A lone cysteine sits on a helix in the middle of this binding site, with hydrophobic side chains and charged ones close by. It belongs to the target, a Duncaniella protein containing an RNA polymerase alpha subunit C-terminal domain.

Target sequence: MFDTPSTSNEFDKYDEPRLHMERLLKAHLVEFDISLRILCPLEKAGIRTLGDLVNQTAKGLRKINQLGRISVETLEKFLAYHGLSLAK

Starting binder, a 92-residue minibinder: GLEEQIEIFEELLNENGDSLDEDIYRVFYSLFERIVDLARRKMKSERVRRLLRRLVRLQVEIDDARERGESAKKIVELIYELLEVAKEIVAQ

This is the structural model for those sequences.
Amino acid sequence: MFDTPSTSNEFDKYDEPRLHMERLLKAHLVEFDISLRILCPLEKAGIRTLGDLVNQTAKGLRKINQLGRISVETLEKFLAYHGLSLAK
Amino acid sequence: GLEEQIEIFEELLNENGDSLDEDIYRVFYSLFERIVDLARRKMKSERVRRLLRRLVRLQVEIDDARERGESAKKIVELIYELLEVAKEIVAQ
Repeated sequence: MFDTPSTSNEFDKYDEPRLHMERLLKAHLVEFDISLRILCPLEKAGIRTLGDLVNQTAKGLRKINQLGRISVETLEKFLAYHGLSLAK
Repeated sequence: GLEEQIEIFEELLNENGDSLDEDIYRVFYSLFERIVDLARRKMKSERVRRLLRRLVRLQVEIDDARERGESAKKIVELIYELLEVAKEIVAQ
């Protein structure tokens, strides 16, 4: 998923980074190697995709039951790996 | 494999009737974790991705029901529903 760009569509090369981001943001969090202890509280709160997650602030995530400072740090590292970050 | 683990757990659940103590739930949760790991390895299939999403939503529903203090019978029904989804994932 991550490294399957639209390279087979040569006419969309200038749009390629945007199309990758759009597809990435629609990906469901369950599909990534995220701890279930973090994933299940997110799912309960309605945070199901990467797009949903990047719309959250660190403060907002800390209000979710069972998500402490370490879980939020884990999510920040996970997002950074994908070139993303939480909302400010 | 996981097929056998699911069958063994279903047998355990049947033998305990509609009872769900902490030991049985812990075994269930460990099995759930292994099924998620399997599903993640099969995610090239769109059907497996849909089944995985349904699996996790059922787990959230089970945990919500436990938190609300719903009857063991109701929670066991949800567990059987989750295990049916799990069997579909294993069969893929």

All structures and binding changes here come from computation, and none is measured. The cysteine is the target's Cys40. The binder's third helix lies across it and the target's Val30, Glu43 and Lys44, while the binder's second helix meets the target's Leu36 and the backbone around Phe32. Every substitution is in the binder, and each mutant is compared with the parent sequence, meaning the best design so far.

Is V60A likely to strengthen, weaken or preserve binding? It weakens it, by this estimate. Val60, on the binder's third helix, rests against the target's Cys40, Glu43 and Lys44. Alanine no longer reaches Cys40, and the binder also loses Asp64's salt bridge to the target's Lys44 and Arg49's contact with its Glu31. The smaller side chain may leave this patch underfilled.

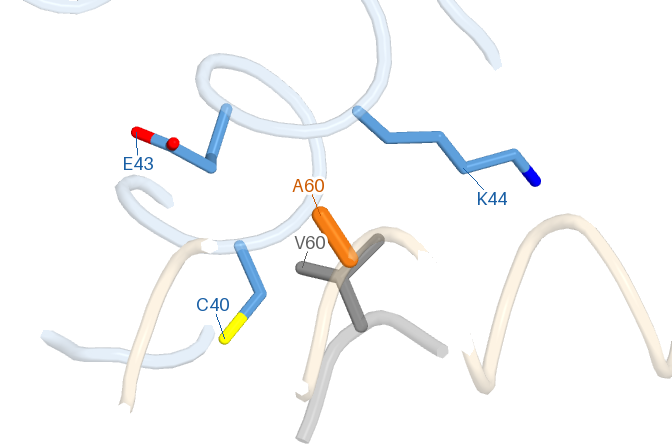
V60A beside the target's Cys40, Glu43 and Lys44, with the old side chain gray, the new one orange and target residues blue. Dashes in these pictures mark polar contacts in a single prediction; the discussion ignores those that don't recur across predictions.

In which direction, if any, does V60W move predicted binding? Sharply downward. The mutant has no reliable bound arrangement, so its contacts cannot be read. Tryptophan's large indole ring probably cannot fit where valine meets the target's helix.

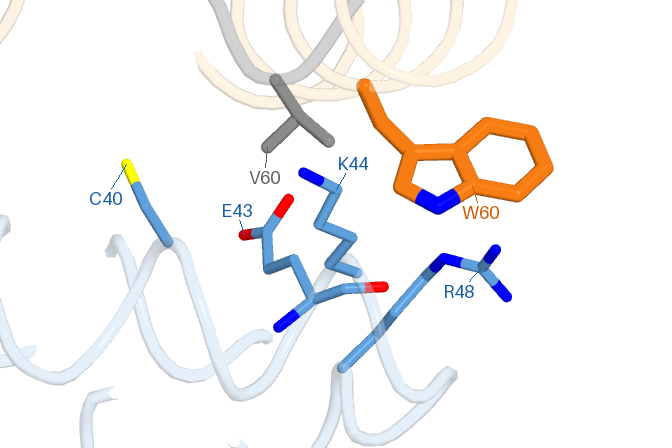
V60W with the target's Cys40, Glu43, Lys44 and Arg48.

Would R53I with Q59L make a stronger or a weaker candidate? Stronger, the model suggests. Both lie on the third helix. Ile53 keeps arginine's contact with the target's His28 and gives up its salt bridge to Glu31, a role the binder's Arg49 takes over. Where Gln59 only grazes the target's Cys40, leucine packs against both Cys40 and Leu36. Better hydrophobic coverage is a plausible reason, though neither substitution is tested alone. This mutant becomes the parent sequence.

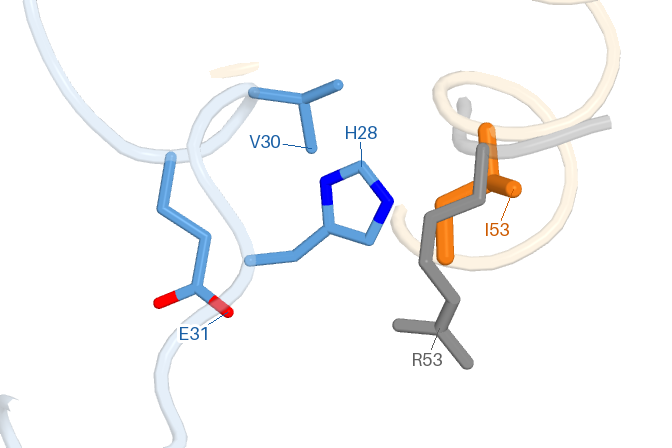
R53I near the target's His28, Val30 and Glu31.

Does V60A enhance predicted binding in this new background? Yes, it does. Alanine now holds on to the target's Cys40 and Glu43, although it leaves Lys44 and the binder's Asp64 again loses its salt bridge. The contacts do not explain the gain. Perhaps, with Leu59 next door, a smaller residue lets the helix settle better. The same substitution can evidently have opposite effects in different backgrounds, and Ala60 is carried forward.

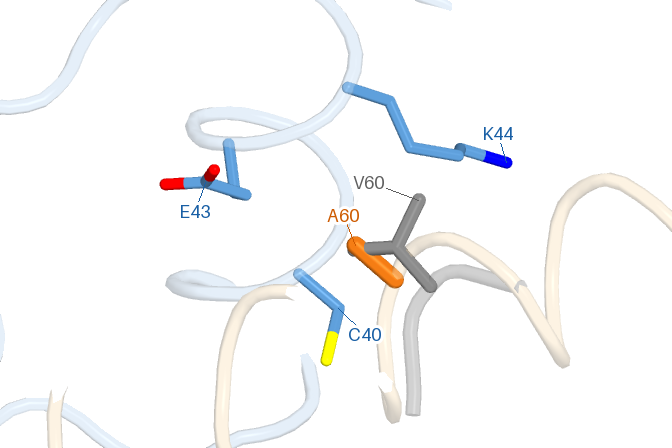
V60A against the target's Cys40, Glu43 and Lys44.

How does R26D change binding? It leaves predicted binding about as is. Neither arginine nor aspartate at this second-helix position makes a lasting contact with the target, which may be why a charge reversal matters so little. The parent sequence stays.

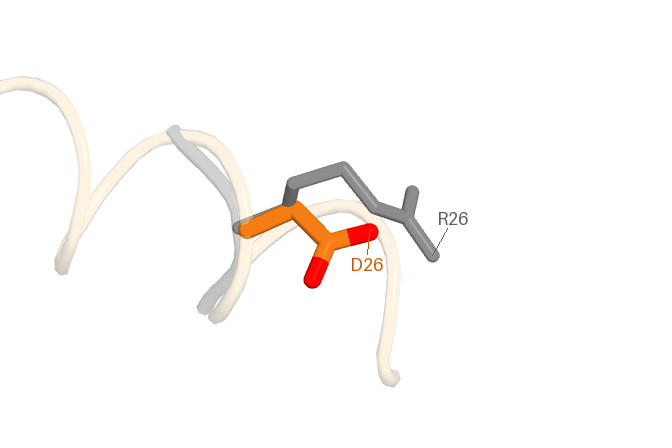
R26D, with no target residue near enough to be drawn.

What is the best estimate for L59F with E67K: strengthened, weakened or preserved binding? Greatly weakened, by this estimate. Phe59 contacts the target's Cys40 instead of Leu36. Farther along the third helix, Glu67 has a salt bridge to the target's Lys44 and hydrogen bonds to Asn65 and Gln66, whereas lysine keeps only the bond to Gln66. A positive charge beside Lys44 is a likely liability, but the phenylalanine may share the blame.

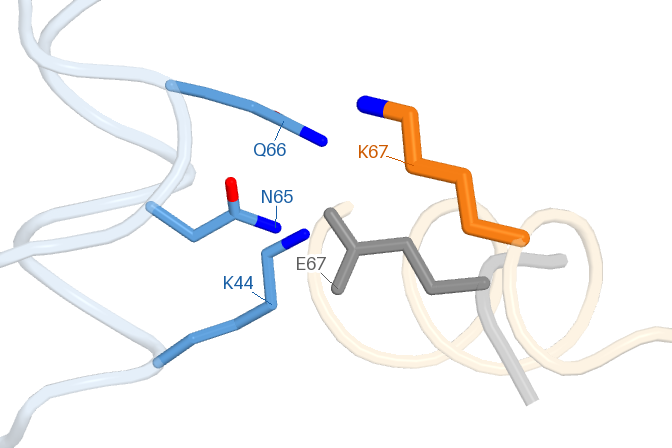
E67K near the target's Lys44, Asn65 and Gln66.

Which way does predicted binding go for E33Q with L52Y? Far downward, with no dependable placement on the target. In the parent sequence, the second helix's Glu33 lies against the target's Leu36 and hydrogen bonds to its backbone, while the third helix's Leu52 covers the target's Val30. Glutamine removes a charge and tyrosine adds bulk, and either could be responsible.

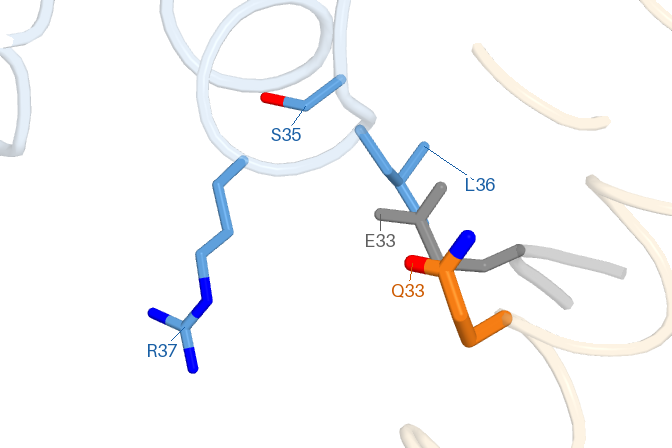
E33Q beside the target's Ser35, Leu36 and Arg37.

Is the mutant carrying E33V and R40E a stronger or a weaker candidate? Much weaker, in the prediction, and again without a trustworthy bound structure. The binder's Arg40, on the second helix, normally hydrogen bonds to the backbone of the target's Val30, Phe32 and Ile34. Glutamate cannot donate such bonds to carbonyl oxygens, and valine cannot reproduce Glu33's bond to the target's Leu36. Both losses could matter.

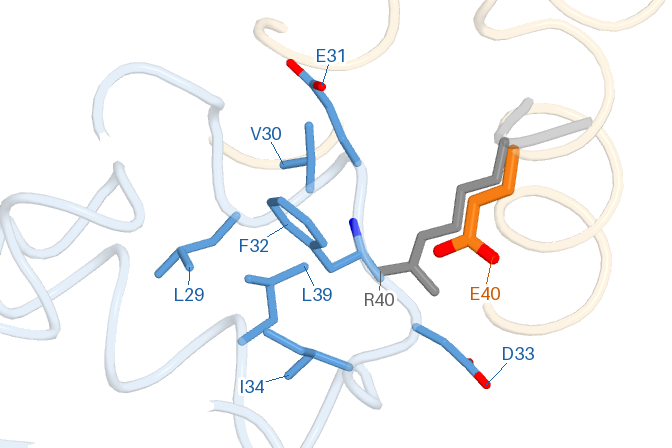
R40E laid onto the earlier design's pose, by the target's stretch from Leu29 to Ile34 and its Leu39.

Do M43A and A60L together enhance binding? No, they reduce predicted binding severely, and the model cannot place the mutant with confidence. Met43, in a binder loop, normally leans on the target's Glu31, which alanine may be too short to reach. Leucine at 60 could crowd the target's Cys40 and Glu43, as suspected for tryptophan, but the two effects cannot be separated.

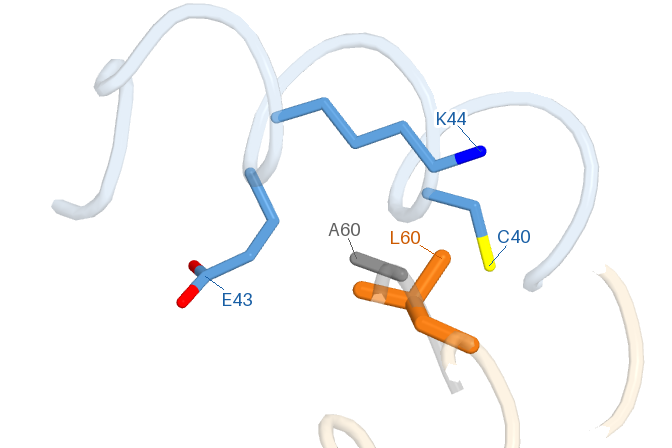
A60L facing the target's Cys40, Glu43 and Lys44.

What does I53V do to binding? It erodes it, according to the model. Valine still meets the target's His28, so the contacts show no clear cause. With one carbon fewer, it may simply cover the histidine ring less well. Ile53 stays.

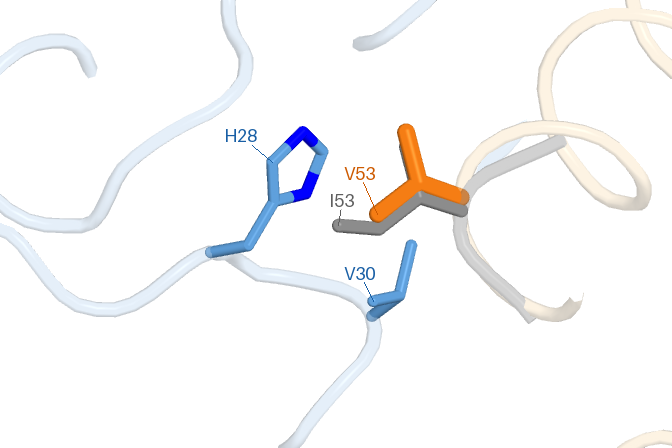
I53V near the target's His28 and Val30.

Should we expect D64E to strengthen, weaken or preserve binding? It preserves it, by this estimate. Asp64, on the third helix, rests against the target's Lys44 without a salt bridge in this parent sequence, and glutamate only brushes that lysine. The contact seems peripheral, and the substitution is not kept.

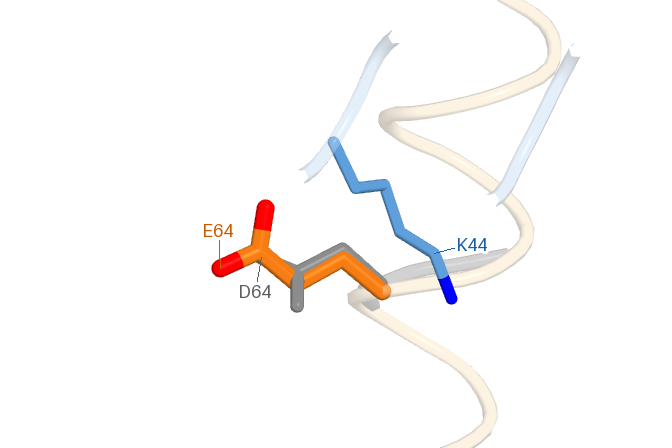
D64E next to the target's Lys44.

Does V36I shift predicted binding up or down? There is no real shift. Valine and isoleucine at this second-helix position both pack against the target's Leu36, and either branched hydrophobic side chain appears adequate. A salt bridge appears between the binder's Asp63 and the target's Lys44 without evident benefit. The binder keeps Val36.

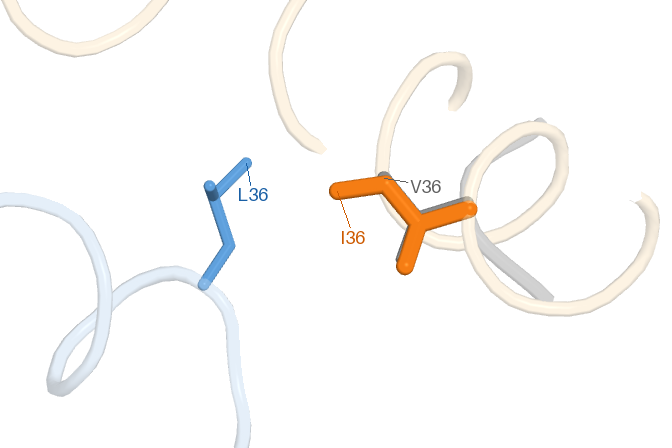
V36I against the target's Leu36.

Would R40M give a stronger or a weaker candidate? Weaker, the prediction says. Methionine only skims the target's Val30, Phe32, Ile34 and Leu39, and arginine's backbone hydrogen bonds are gone. The binder's Glu33 also loses its bond to the target's Leu36, and its Val56 leaves the target's Leu39, although Asp63 pairs with the target's Lys44. This single substitution suggests that a long side chain is not enough here without hydrogen bond donors.

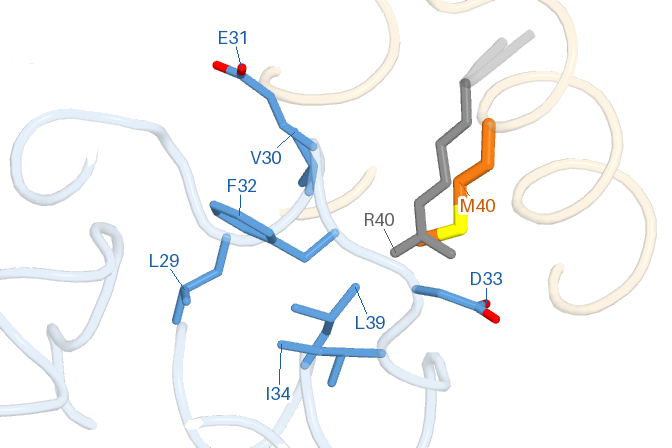
R40M beside the target's stretch from Leu29 to Ile34 and its Leu39.

Does Y29F with F32M enhance binding? Yes, it enhances predicted binding. Both are on the second helix. Tyr29 has no stable target contact, but phenylalanine, lacking the hydroxyl, settles against the target's Leu36 and Arg37. Met32 only grazes the target's Leu36, much as the binder's Phe32 does. The binder's Glu33 loses its backbone bond, while Asp63 gains packing on the target's Cys40, a salt bridge to Lys44 and a hydrogen bond to Gln66. The new ring contact is an appealing explanation, though it is not isolated. Both substitutions join the parent sequence.

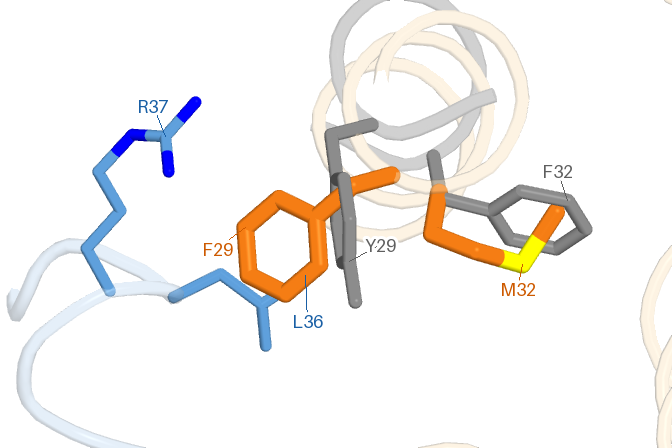
Y29F and F32M by the target's Leu36 and Arg37.

How does L52R affect binding? It erodes predicted binding badly. Arginine still lies against the target's Val30 and even hydrogen bonds to its backbone, but the binder's Arg40 loses its own bond there. The binder's Met43 also leaves the target's Glu31, and Asp63 leaves the target's Cys40. A second arginine may compete with Arg40 while bringing charge into a spot suited to leucine.

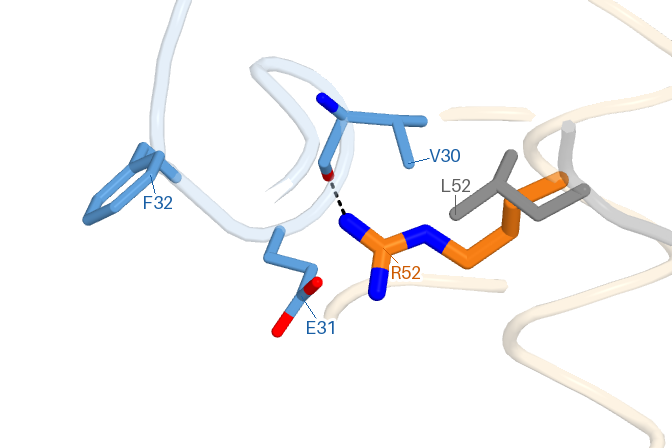
L52R with the target's Val30, Glu31 and Phe32.

Is binding estimated to be strengthened, weakened or preserved by R26D with M43L? Preserved, by this estimate. Binder position 26 again stays clear of the target, and Leu43 takes over methionine's contact with the target's Glu31. A similarly sized hydrophobic residue seems to serve equally well in this loop. Neither substitution is kept.

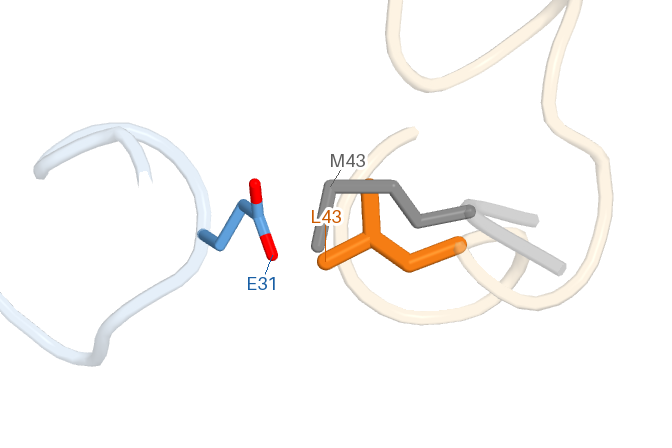
M43L against the target's Glu31.

In what direction do F29Q and D63Q take predicted binding? Downward. Gln29 gives up the ring's packing on the target's Leu36 and Arg37. On the third helix, Gln63 still touches the target's Cys40 but loses aspartate's salt bridge to Lys44 and hydrogen bond to Gln66. The binder's Asp64 picks up a bridge to Lys44, apparently without making up the difference. Either substitution could account for the decline.

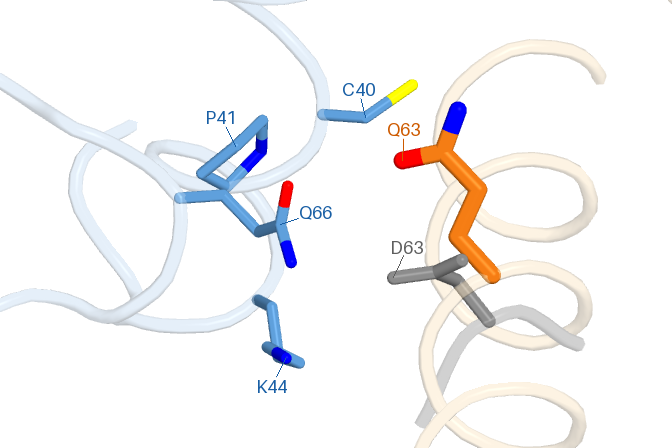
D63Q near the target's Cys40, Pro41, Lys44 and Gln66.

Would L59V with A60K be a stronger or a weaker candidate? Far weaker, as modelled. Val59 contacts the target's Cys40 in place of Leu36. Lys60 meets the target's Glu43 and Lys44, as alanine does, but forms no salt bridge with the glutamate. Elsewhere, the binder's Phe29 comes away from the target's Leu36 and Arg37, and its Asp37 ends up near the target's like-charged Asp33. A long, positive side chain at 60 may displace the binder, though the shortening at 59 could contribute.

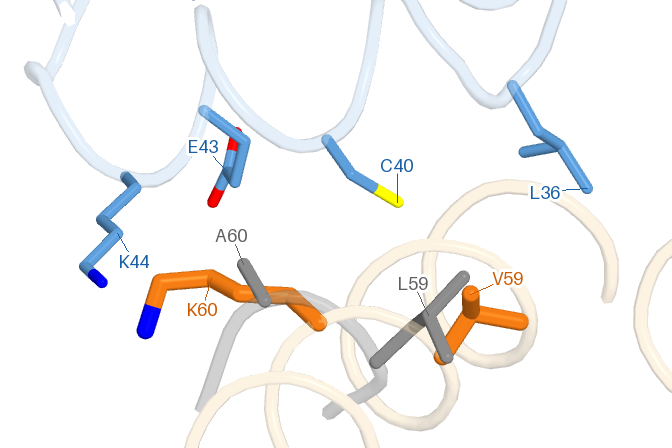
A60K and L59V with the target's Leu36, Cys40, Glu43 and Lys44.

Does L59Y with E67Q enhance binding? No, predicted binding is essentially unaltered. Tyr59 reaches both Leu36 and Cys40 on the target, while Gln67 replaces glutamate's salt bridge to the target's Lys44 with a hydrogen bond and drops the bond to Asn65. A gain and a loss may cancel, or both may be harmless. Since an aromatic ring at 59 is tolerated here, Lys67 looks the likelier problem in the L59F and E67K mutant, although the backgrounds differ. The parent sequence stays.

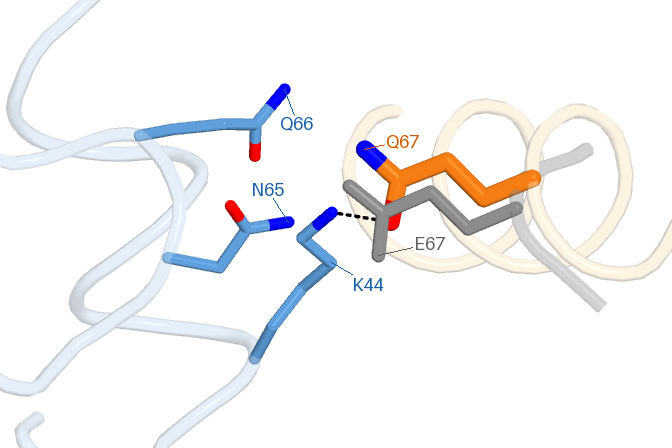
E67Q beside the target's Lys44, Asn65 and Gln66.

The best design overall carries Y29F, F32M, R53I, Q59L and V60A. It is predicted to bind far better than the starting binder, and its modelled interface is a confident one.

Final sequence: GLEEQIEIFEELLNENGDSLDEDIYRVFFSLMERIVDLARRKMKSERVRRLLIRLVRLLAEIDDARERGESAKKIVELIYELLEVAKEIVAQ

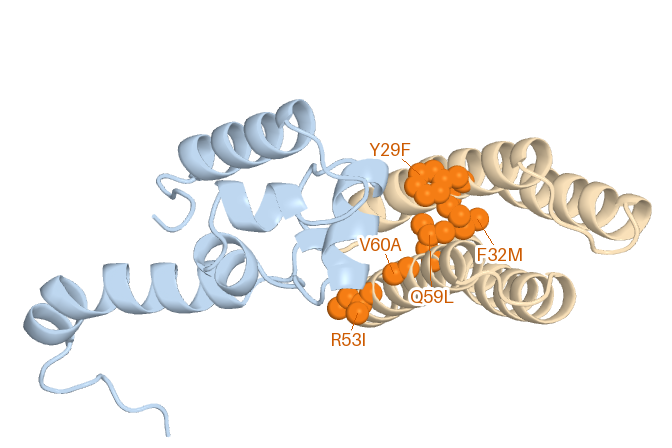
The whole final complex, with the target pale blue, the binder pale orange and side chains that differ from the start as orange spheres.

For this target, the predictions favor hydrophobic packing anchored by a few well-placed polar groups. Around the target's Leu36, they favor phenylalanine at binder position 29, valine or isoleucine at 36 and leucine at 59, where tyrosine may also serve. Binder Leu52 and Val56 cover the target's Val30, isoleucine at 53 suits the target's His28 better than valine does, and methionine or leucine at 43 rests on the target's Glu31. Position 60 is best kept small, with alanine preferred once Ile53 and Leu59 are present.

Among polar groups, the predictions favor keeping the binder's Arg40 to bond with the backbone of the target's Val30, Phe32 and Ile34. In the final model, binder Asp63 and Glu67 pair with the target's Lys44, while binder Glu33, Arg49 and Arg57 pair with the target's Arg37, Glu31 and Glu43, respectively. Binder position 26 appears to tolerate either charge, and 64 either acidic residue. The predictions argue against bulk at 60, arginine at 52 and removing the hydrogen bond donors at 40, and, on the less direct evidence of paired substitutions, against a positive charge facing the target's Lys44.